A minibinder against a Sulfurovum peptidylprolyl isomerase

The target is a peptidylprolyl isomerase from Sulfurovum, possibly a single domain of it: MKKSLLIATLSVLLSTSIYADSVVGSVNGMPIYKSEAENAVKMLTGGKQTYDNLTAEQKKGVVSIIAPSKLIAKSAKSDLSQKEQDAALSAFWMQKKASSMSVSDSEAKAVYEKLKAASKEQSKVPDFEKVKESIKMRIRQDKVIKSLMQNAKVVVN

The starting design is a 65-residue minibinder: SDDDDDDELEELKKEMTTIYLKILEAIEEATKKIKEEGAGSAAALQALPFFLFFLHQAFWGFIDS

Backbone model:
Amino acid sequence: MKKSLLIATLSVLLSTSIYADSVVGSVNGMPIYKSEAENAVKMLTGGKQTYDNLTAEQKKGVVSIIAPSKLIAKSAKSDLSQKEQDAALSAFWMQKKASSMSVSDSEAKAVYEKLKAASKEQSKVPDFEKVKESIKMRIRQDKVIKSLMQNAKVVVN
Amino acid sequence: SDDDDDDELEELKKEMTTIYLKILEAIEEATKKIKEEGAGSAAALQALPFFLFFLHQAFWGFIDS
């Protein structure tokens, strides 16, 4: 598993697990918390180890894997505009929320048939089974948006 | 009255719908290969939902305009 993959995954875990906990290291004065280290160890070992059970050298390795993600996060917060940060948070939150929504094959098939009927060359469109999961994801996202909009007060000036 | 812009827009929507479905197929095929071969980075798998989200928003926004 490549370091860039681990860094992206660890960043996601860190954003969801911030509570009062101890510091196990730092990078440029930014603390690396034990909860971050435990999440990293859980991912790296498939849950077979805890951070506290690691050797000192292994603990250094874990901290060294987390450190780049802390630097990247700091740079992102400093360099990205508020619009860019909002877009990233919106996309990530939507992914997480939509993954818990259920969609039946019949719902997805109905959307597929409408898209196929609206396509230019129906004989050249992919079969339903080739696009089913992507269509389900679209429907999940639509359900999340509709749920948010049900309770929204929209004002135009 | 006859409006060439409306005809062109409708034809473009048909073309974009065909392209959209082909893109979805390509994404599902790539995702399947990454999972089956174990050759993909998890970064690629994590980025795919972001791409899909923006693709869905753009396509359906255009079609519904």
């Amino acid at each position: 598993m490549k370091k860039s993959l681990l860094i992206a995954t660890l960043s996601v875990l860190l954003s969801t697990s911030i509570y009062a906990d101890s510091v196990v290291g730092s990078v440029n004065g930014m603390p690396i918390y034990k909860s971050e280290a435990e999440n990293a160890v859980k991912m790296l070992t498939g849950g077979k180890q805890t951070y506290d059970n690691l050797t000192a050298e292994q603990k250094k390795g874990v901290v060294s894997i987390i450190a780049p993600s802390k630097l990247i996060a700091k740079s992102a917060k400093s360099d990205l505009s508020q619009k860019e940060q909002d877009a990233a948070l919106s996309a990530f939150w939507m992914q997480k929320k939509a993954s818990s929504m259920s969609v039946s094959d019949s719902e997805a098939k109905a959307v597929y048939e409408k898209l196929k009927a609206a396509s230019k060359e129906q004989s050249k469109v992919p079969d339903f089974e080739k696009v089913k999961e992507s269509i389900k994801m679209r429907i999940r996202q639509d359900k999340v948006i509709k749920s948010l909009m049900q309770n929204a007060k929209v004002v135009v000036n | 009255s006859d409006d060439d812009d409306d005809d062109e827009l409708e034809e473009l929507k048909k073309e974009m719908t065909t392209i959209y479905l082909k893109i979805l197929e390509a994404i599902e095929e790539a995702t399947k290969k990454i999972k089956e071969e174990g050759a993909g980075s998890a970064a690629a798998l994590q980025a795919l939902p972001f791409f899909l989200f923006f693709l869905h928003q753009a396509f359906w926004g255009f079609i519904d305009s």

All structures and changes in binding described here are computed, not measured.

The first trial makes the mutations Y20M and F54L in the starting design. Tyr20, on the binder's first helix, rests against target Leu115, and Phe54, on the second, against target Ala91. The pair is predicted to destabilize the complex greatly, and no reliable binding mode emerges. Both replacements stay hydrophobic, so ring size or shape may matter at one site or both.

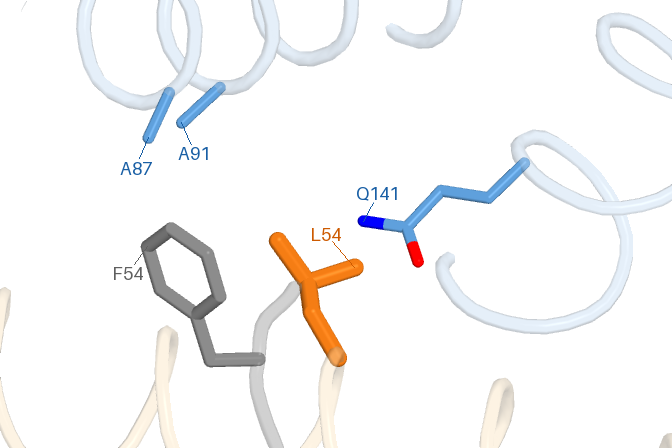
F54L laid onto the parent's pose near target Ala87, Ala91 and Gln141, with the old side chain gray, the new one orange and target residues blue. These views use one predicted model apiece and draw its polar contacts as dashes; the text follows the consensus of the predictions, so the two can differ.

The next trial combines L24T and F53H. Binder Leu24 touches target Val131 and Ser134, while Phe53 lies on target Ala91 and Met94. This variant is far inferior by the score and cannot be placed with confidence. Each mutation puts a smaller, more polar group into a largely nonpolar contact, and either could be responsible.

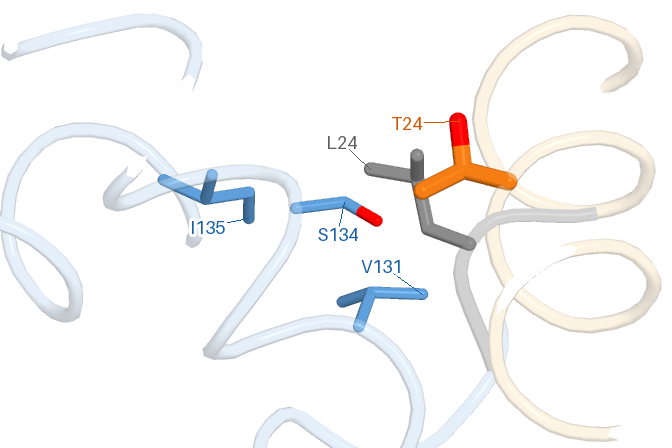
L24T with target Val131, Ser134 and Ile135.

Y20D and W60Q alter two binder residues that share target Leu115, with Trp60 also reaching Val111 and Arg138. The change is computed to be highly unfavorable, leaving the binder's position uncertain. A carboxylate and an amide are probably poor substitutes for two rings covering a leucine, and the charge would be costly to bury.

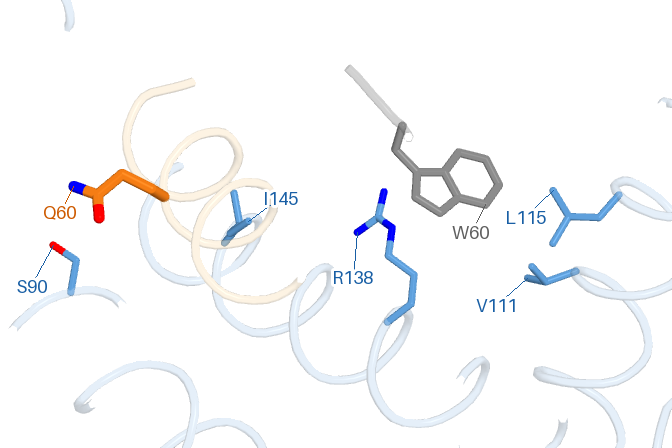
W60Q laid onto the parent's pose near target Ser90, Val111, Leu115, Arg138 and Ile145.

The fourth trial pairs E28D with F53W. Binder Glu28 touches target Val131, Glu133 and Ser134 and hydrogen-bonds to the backbone of Lys132, Glu133 and Ser134, as well as to the serine side chain. Phe53 covers target Ala91 and Met94. The mutations are predicted to stabilize the complex, and the variant becomes the parent.

Asp28 keeps the whole network with a shorter, less flexible side chain, while Trp53 extends to target Gln141. Binder Leu52 now meets Ser134 and Met137, although His56 loses its bond to the Ser134 backbone and Trp60 leaves Val111. The gain could come from the stiffer anchor, the broader ring or both.

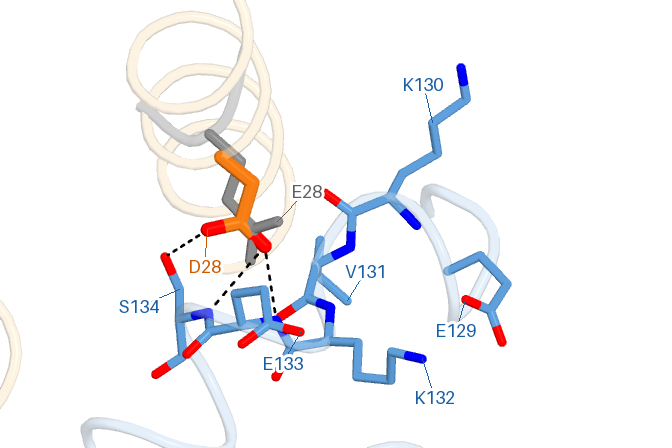
E28D with target residues Glu129 through Ser134.

A39E and W60Q follow. Ala39, in the binder's loop, has no lasting contact with the target, whereas Trp60 lies against target Leu115 and Arg138. The result is inferior by the score. Glu39 remains out of contact, and Gln60 hydrogen-bonds to Arg138 but gives up Leu115. Binder Trp53 and Phe54 also part from target Ala91. New polar bonding seemingly fails to repay the lost packing, though an effect of the loop mutation cannot be excluded.

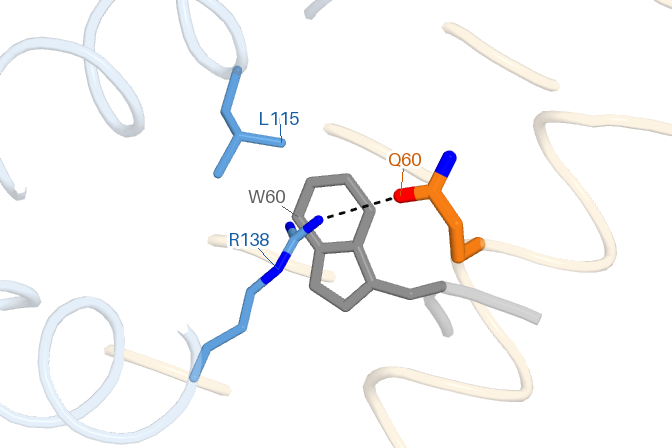
W60Q with target Leu115 and Arg138.

In the trial of E25Q and F50V, the outgoing Glu25 touches target Pro126 and Lys130, and Phe50 spans target Ala91, Phe92 and Gln95. Predicted stability is essentially unchanged, so the parent stays. Gln25 keeps the same neighbors, while Val50 only grazes Ala91 and Phe92. Unless the effects cancel, neither the charge at 25 nor the ring at 50 contributes much.

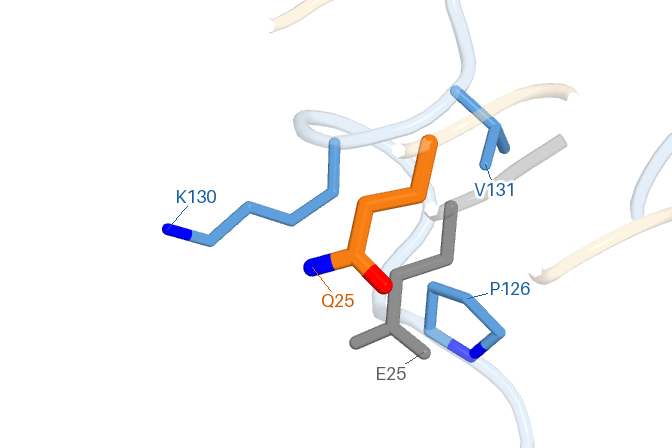
E25Q with target Pro126, Lys130 and Val131.

L52F and W53E change adjacent residues on the binder's second helix. Leu52 contacts target Ser134 and Met137, and Trp53 contacts Ala91, Met94 and Gln141. Together they are predicted to destabilize the complex severely, and the model offers no dependable arrangement. A charge against alanine and methionine is a likely cause, but the bulkier Phe52 might also crowd its site.

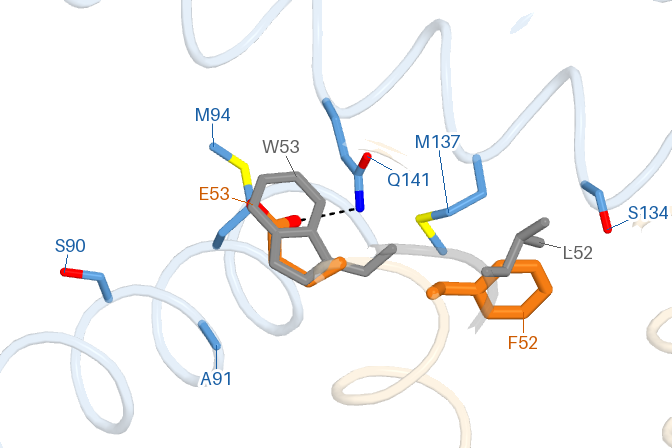
W53E and L52F with target Ser90, Ala91, Met94, Ser134, Met137 and Gln141.

Next come L24V, where the binder's leucine meets target Val131 and Ser134, and W53I, where its tryptophan meets Ala91, Met94 and Gln141. The combination is computed to be very unfavorable, with no convincing bound structure. Nonpolar character alone is apparently insufficient. Both new residues are smaller and branched at the beta carbon, which shortens their reach and suits a helix less well, though their effects cannot be separated.

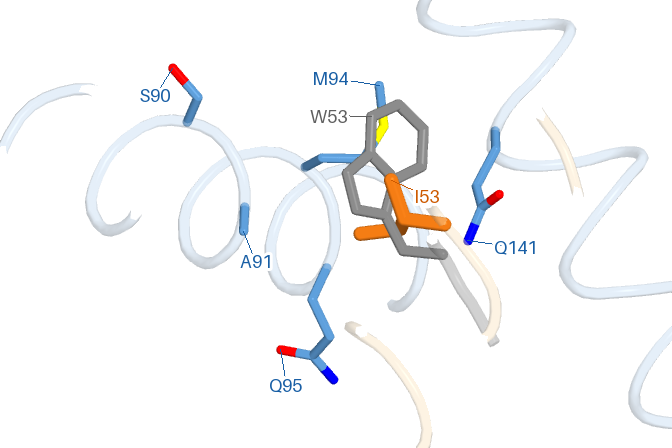
W53I with target Ser90, Ala91, Met94, Gln95 and Gln141.

K22Q is tried alone, at a first-helix lysine that leans on target Pro126. It is computed to be neutral and is not retained. Gln22 keeps that contact and adds a hydrogen bond to the backbone of target Lys124, while binder Phe50 loses target Phe92. An exposed hydrogen bond may gain little because it merely replaces one with water.

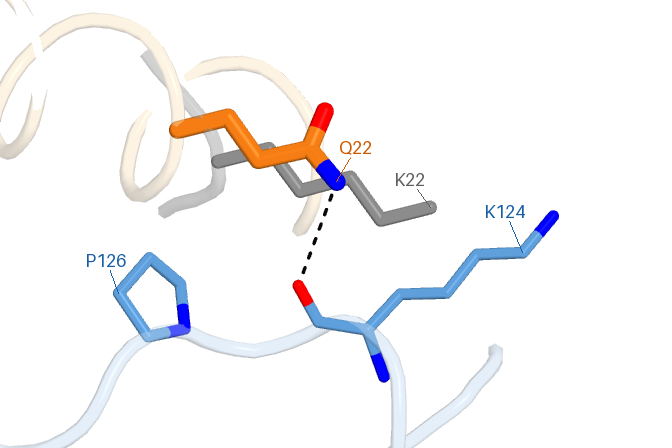
K22Q with target Lys124 and Pro126.

The tenth trial joins T18I and L52A. Binder Thr18 hydrogen-bonds to the backbone of target Lys120, and Leu52 sits against target Ser134 and Met137. The pair is predicted to destabilize the complex. Ile18 touches Ser119, Lys120 and Glu121 but has no hydroxyl to bond with, Ala52 falls short of the target, and binder Thr17 loses Ala118. The missing bond and the missing bulk are both plausible causes.

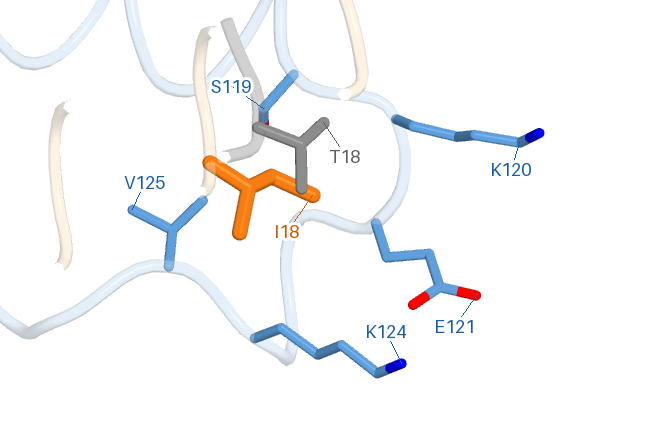
T18I with target Ser119, Lys120, Glu121, Lys124 and Val125.

P49N replaces a proline in the binder's second helix that abuts target Gln95. The variant is superior by the score and takes over as the parent. Asn49 still touches Gln95, and elsewhere binder Gln46 gains target Phe92 and Asp28 gains Lys130. Proline lacks a backbone amide hydrogen, so its removal may let the helix form more regularly and seat its other side chains better.

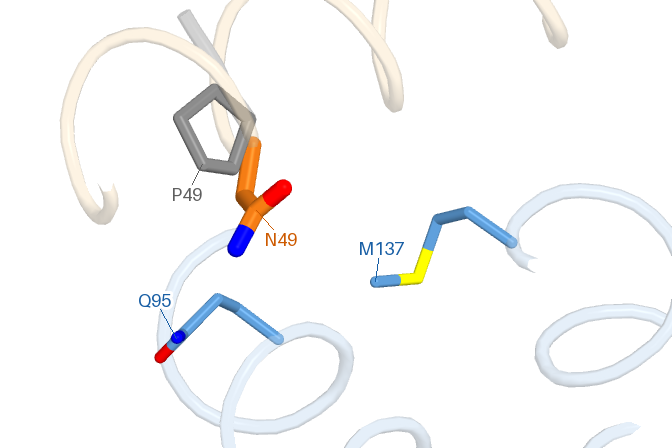
P49N with target Gln95 and Met137.

L21F concerns a first-helix leucine set among target Leu115, Val125 and Pro126. The mutation is computed to be strongly unfavorable, and the binder no longer docks reliably. With only one change, the effect belongs to this position. The site probably fits leucine closely and cannot accommodate a larger, rigid ring.

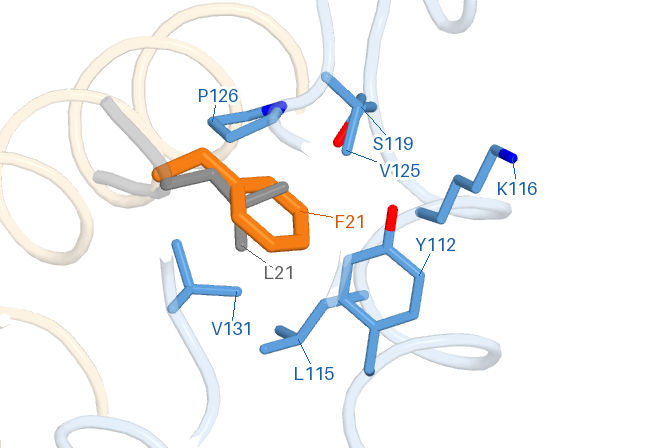
L21F with target Tyr112, Leu115, Lys116, Ser119, Val125, Pro126 and Val131.

E11L acts on a binder glutamate that touches target Lys120 and forms a salt bridge with it. The variant is about level by the score, and the parent is kept. Leu11 still lies along the lysine, while binder Asp28 loses target Lys130. The salt bridge may be worth little in water, or nonpolar contact may compensate for it.

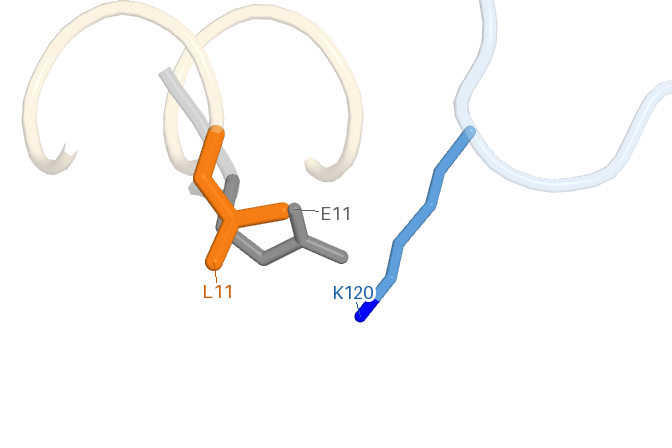
E11L with target Lys120.

E25R reverses the charge of the binder residue beside target Pro126 and Lys130. The complex is predicted to be about as stable as before, and the mutation is left behind. Arg25 keeps both contacts. Since glutamate, glutamine and arginine all serve, the position seems to use the hydrocarbon stem of its side chain more than the tip.

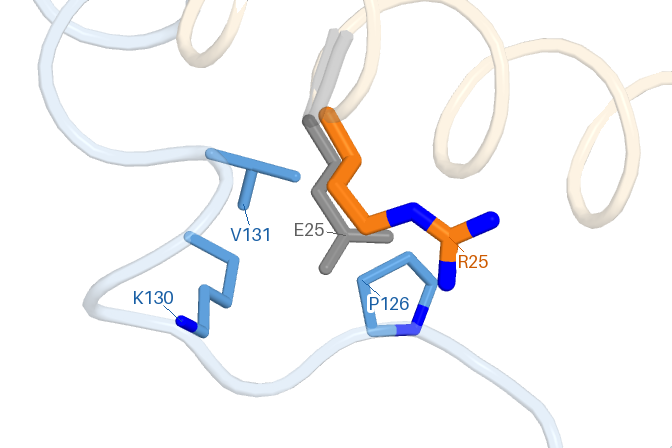
E25R with target Pro126, Lys130 and Val131.

I34L and F50I are then made together. Ile34, on the binder's first helix, makes no persistent target contact, and Phe50 touches target Ala91, Phe92 and Gln95. The change is computed to be favorable, and both mutations pass into the parent.

Leu34 stays clear of the target. Ile50 holds Phe92 and Gln95 but releases Ala91, and binder Phe54 gains target Ala87. Isoleucine may let the helix settle while retaining contact that valine largely lost, or Leu34 may steady the binder's own fold. The trial does not distinguish these explanations.

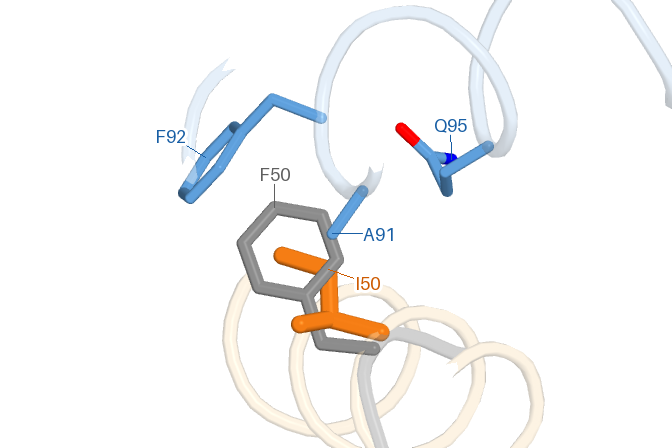
F50I with target Ala91, Phe92 and Gln95.

Y20I changes only the binder tyrosine that rests on target Leu115. It is predicted to destabilize the complex sharply, with no trustworthy placement remaining. Here the tyrosine's importance is isolated. Its long, flat side chain may supply coverage or internal support that isoleucine cannot, consistent with the earlier variants carrying methionine or aspartate.

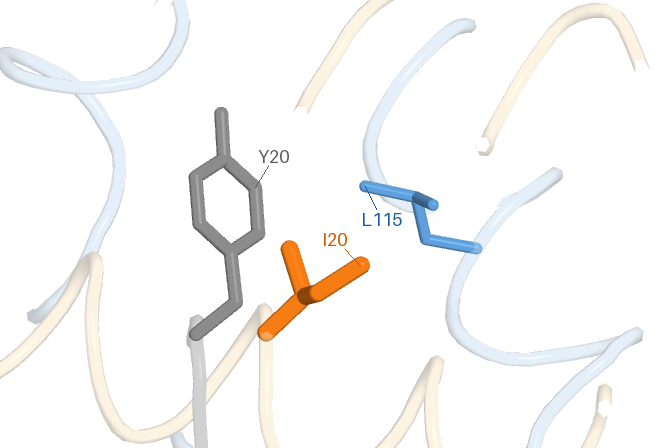
Y20I with target Leu115.

K14P falls in the binder's first helix, where Lys14 touches target Lys120 and shares a backbone hydrogen bond with it. The variant is inferior by the score. Pro14 preserves that bond and adds target Ser119, and the second helix picks up contacts too. However, binder Glu11 loses its salt bridge, Glu15 leaves Lys120 and Tyr20 leaves Leu115. Proline probably distorts the helix and displaces its neighbors.

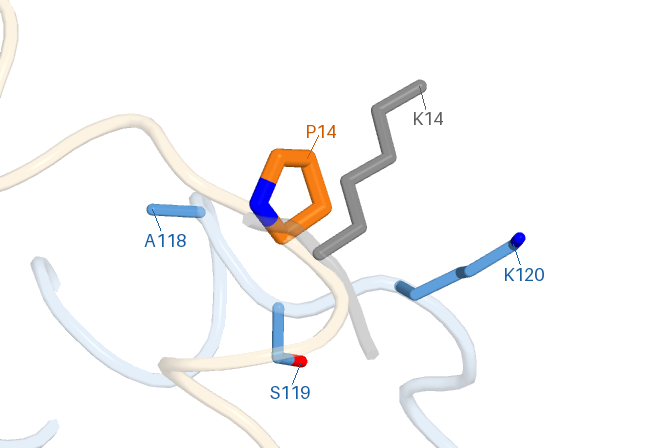
K14P with target Ala118, Ser119 and Lys120.

H56T replaces a second-helix histidine that lies against target Arg138 and hydrogen-bonds to Gln141. The mutation is computed to be unfavorable. Thr56 keeps Arg138 but loses the bond, presumably for lack of reach. Binder Tyr20 also slips from target Leu115 and Phe54 from Ala87, suggesting that the histidine helps set the position of both helices.

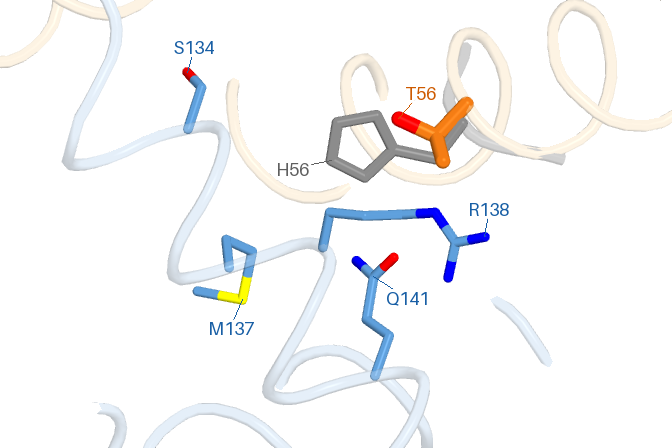
H56T with target Ser134, Met137, Arg138 and Gln141.

The best design carries E28D, I34L, P49N, F50I and F53W. It is far superior to the starting design by the score, and its interface is predicted with confidence.

Its sequence is: SDDDDDDELEELKKEMTTIYLKILEAIDEATKKLKEEGAGSAAALQALNIFLWFLHQAFWGFIDS

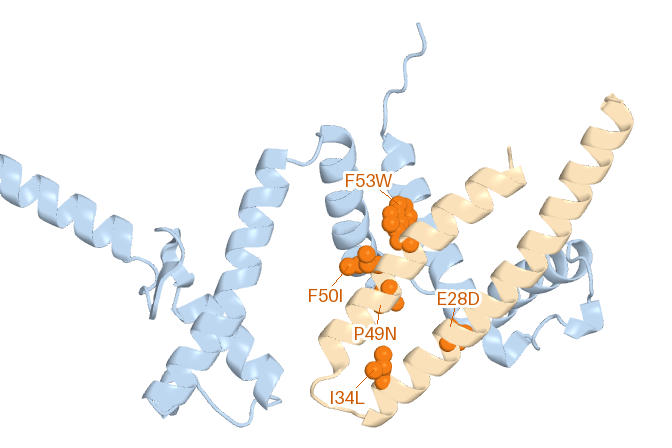
The final complex, with the target pale blue, the binder pale orange and side chains that differ from the start as orange spheres.

The predictions favor a closely fitted nonpolar core around target Leu115, made by binder Tyr20, Leu21, Phe59 and Trp60 with help from Thr17. The clearest preferences are for tyrosine over isoleucine at 20 and leucine over phenylalanine at 21. Paired mutations suggest, less directly, keeping leucine at 24 against target Val131, leucine at 52 against Met137, tryptophan at 60, and aromatic rings at 53 and 54 over Ala91. Position 50 needs no ring to meet target Phe92.

Among polar contacts, the modelled complexes favor histidine at binder position 56 reaching target Gln141. They also retain a carboxylate at 28 against the backbone of target residues 132 to 134, and a hydroxyl at 18 against the backbone of Lys120. Charge at binder positions 11, 22 and 25 appears to matter little. The changes to avoid, by these predictions, are proline at helical positions 14 and 49, extra bulk at 21, and smaller or polar side chains in place of the core's aromatic rings and leucines.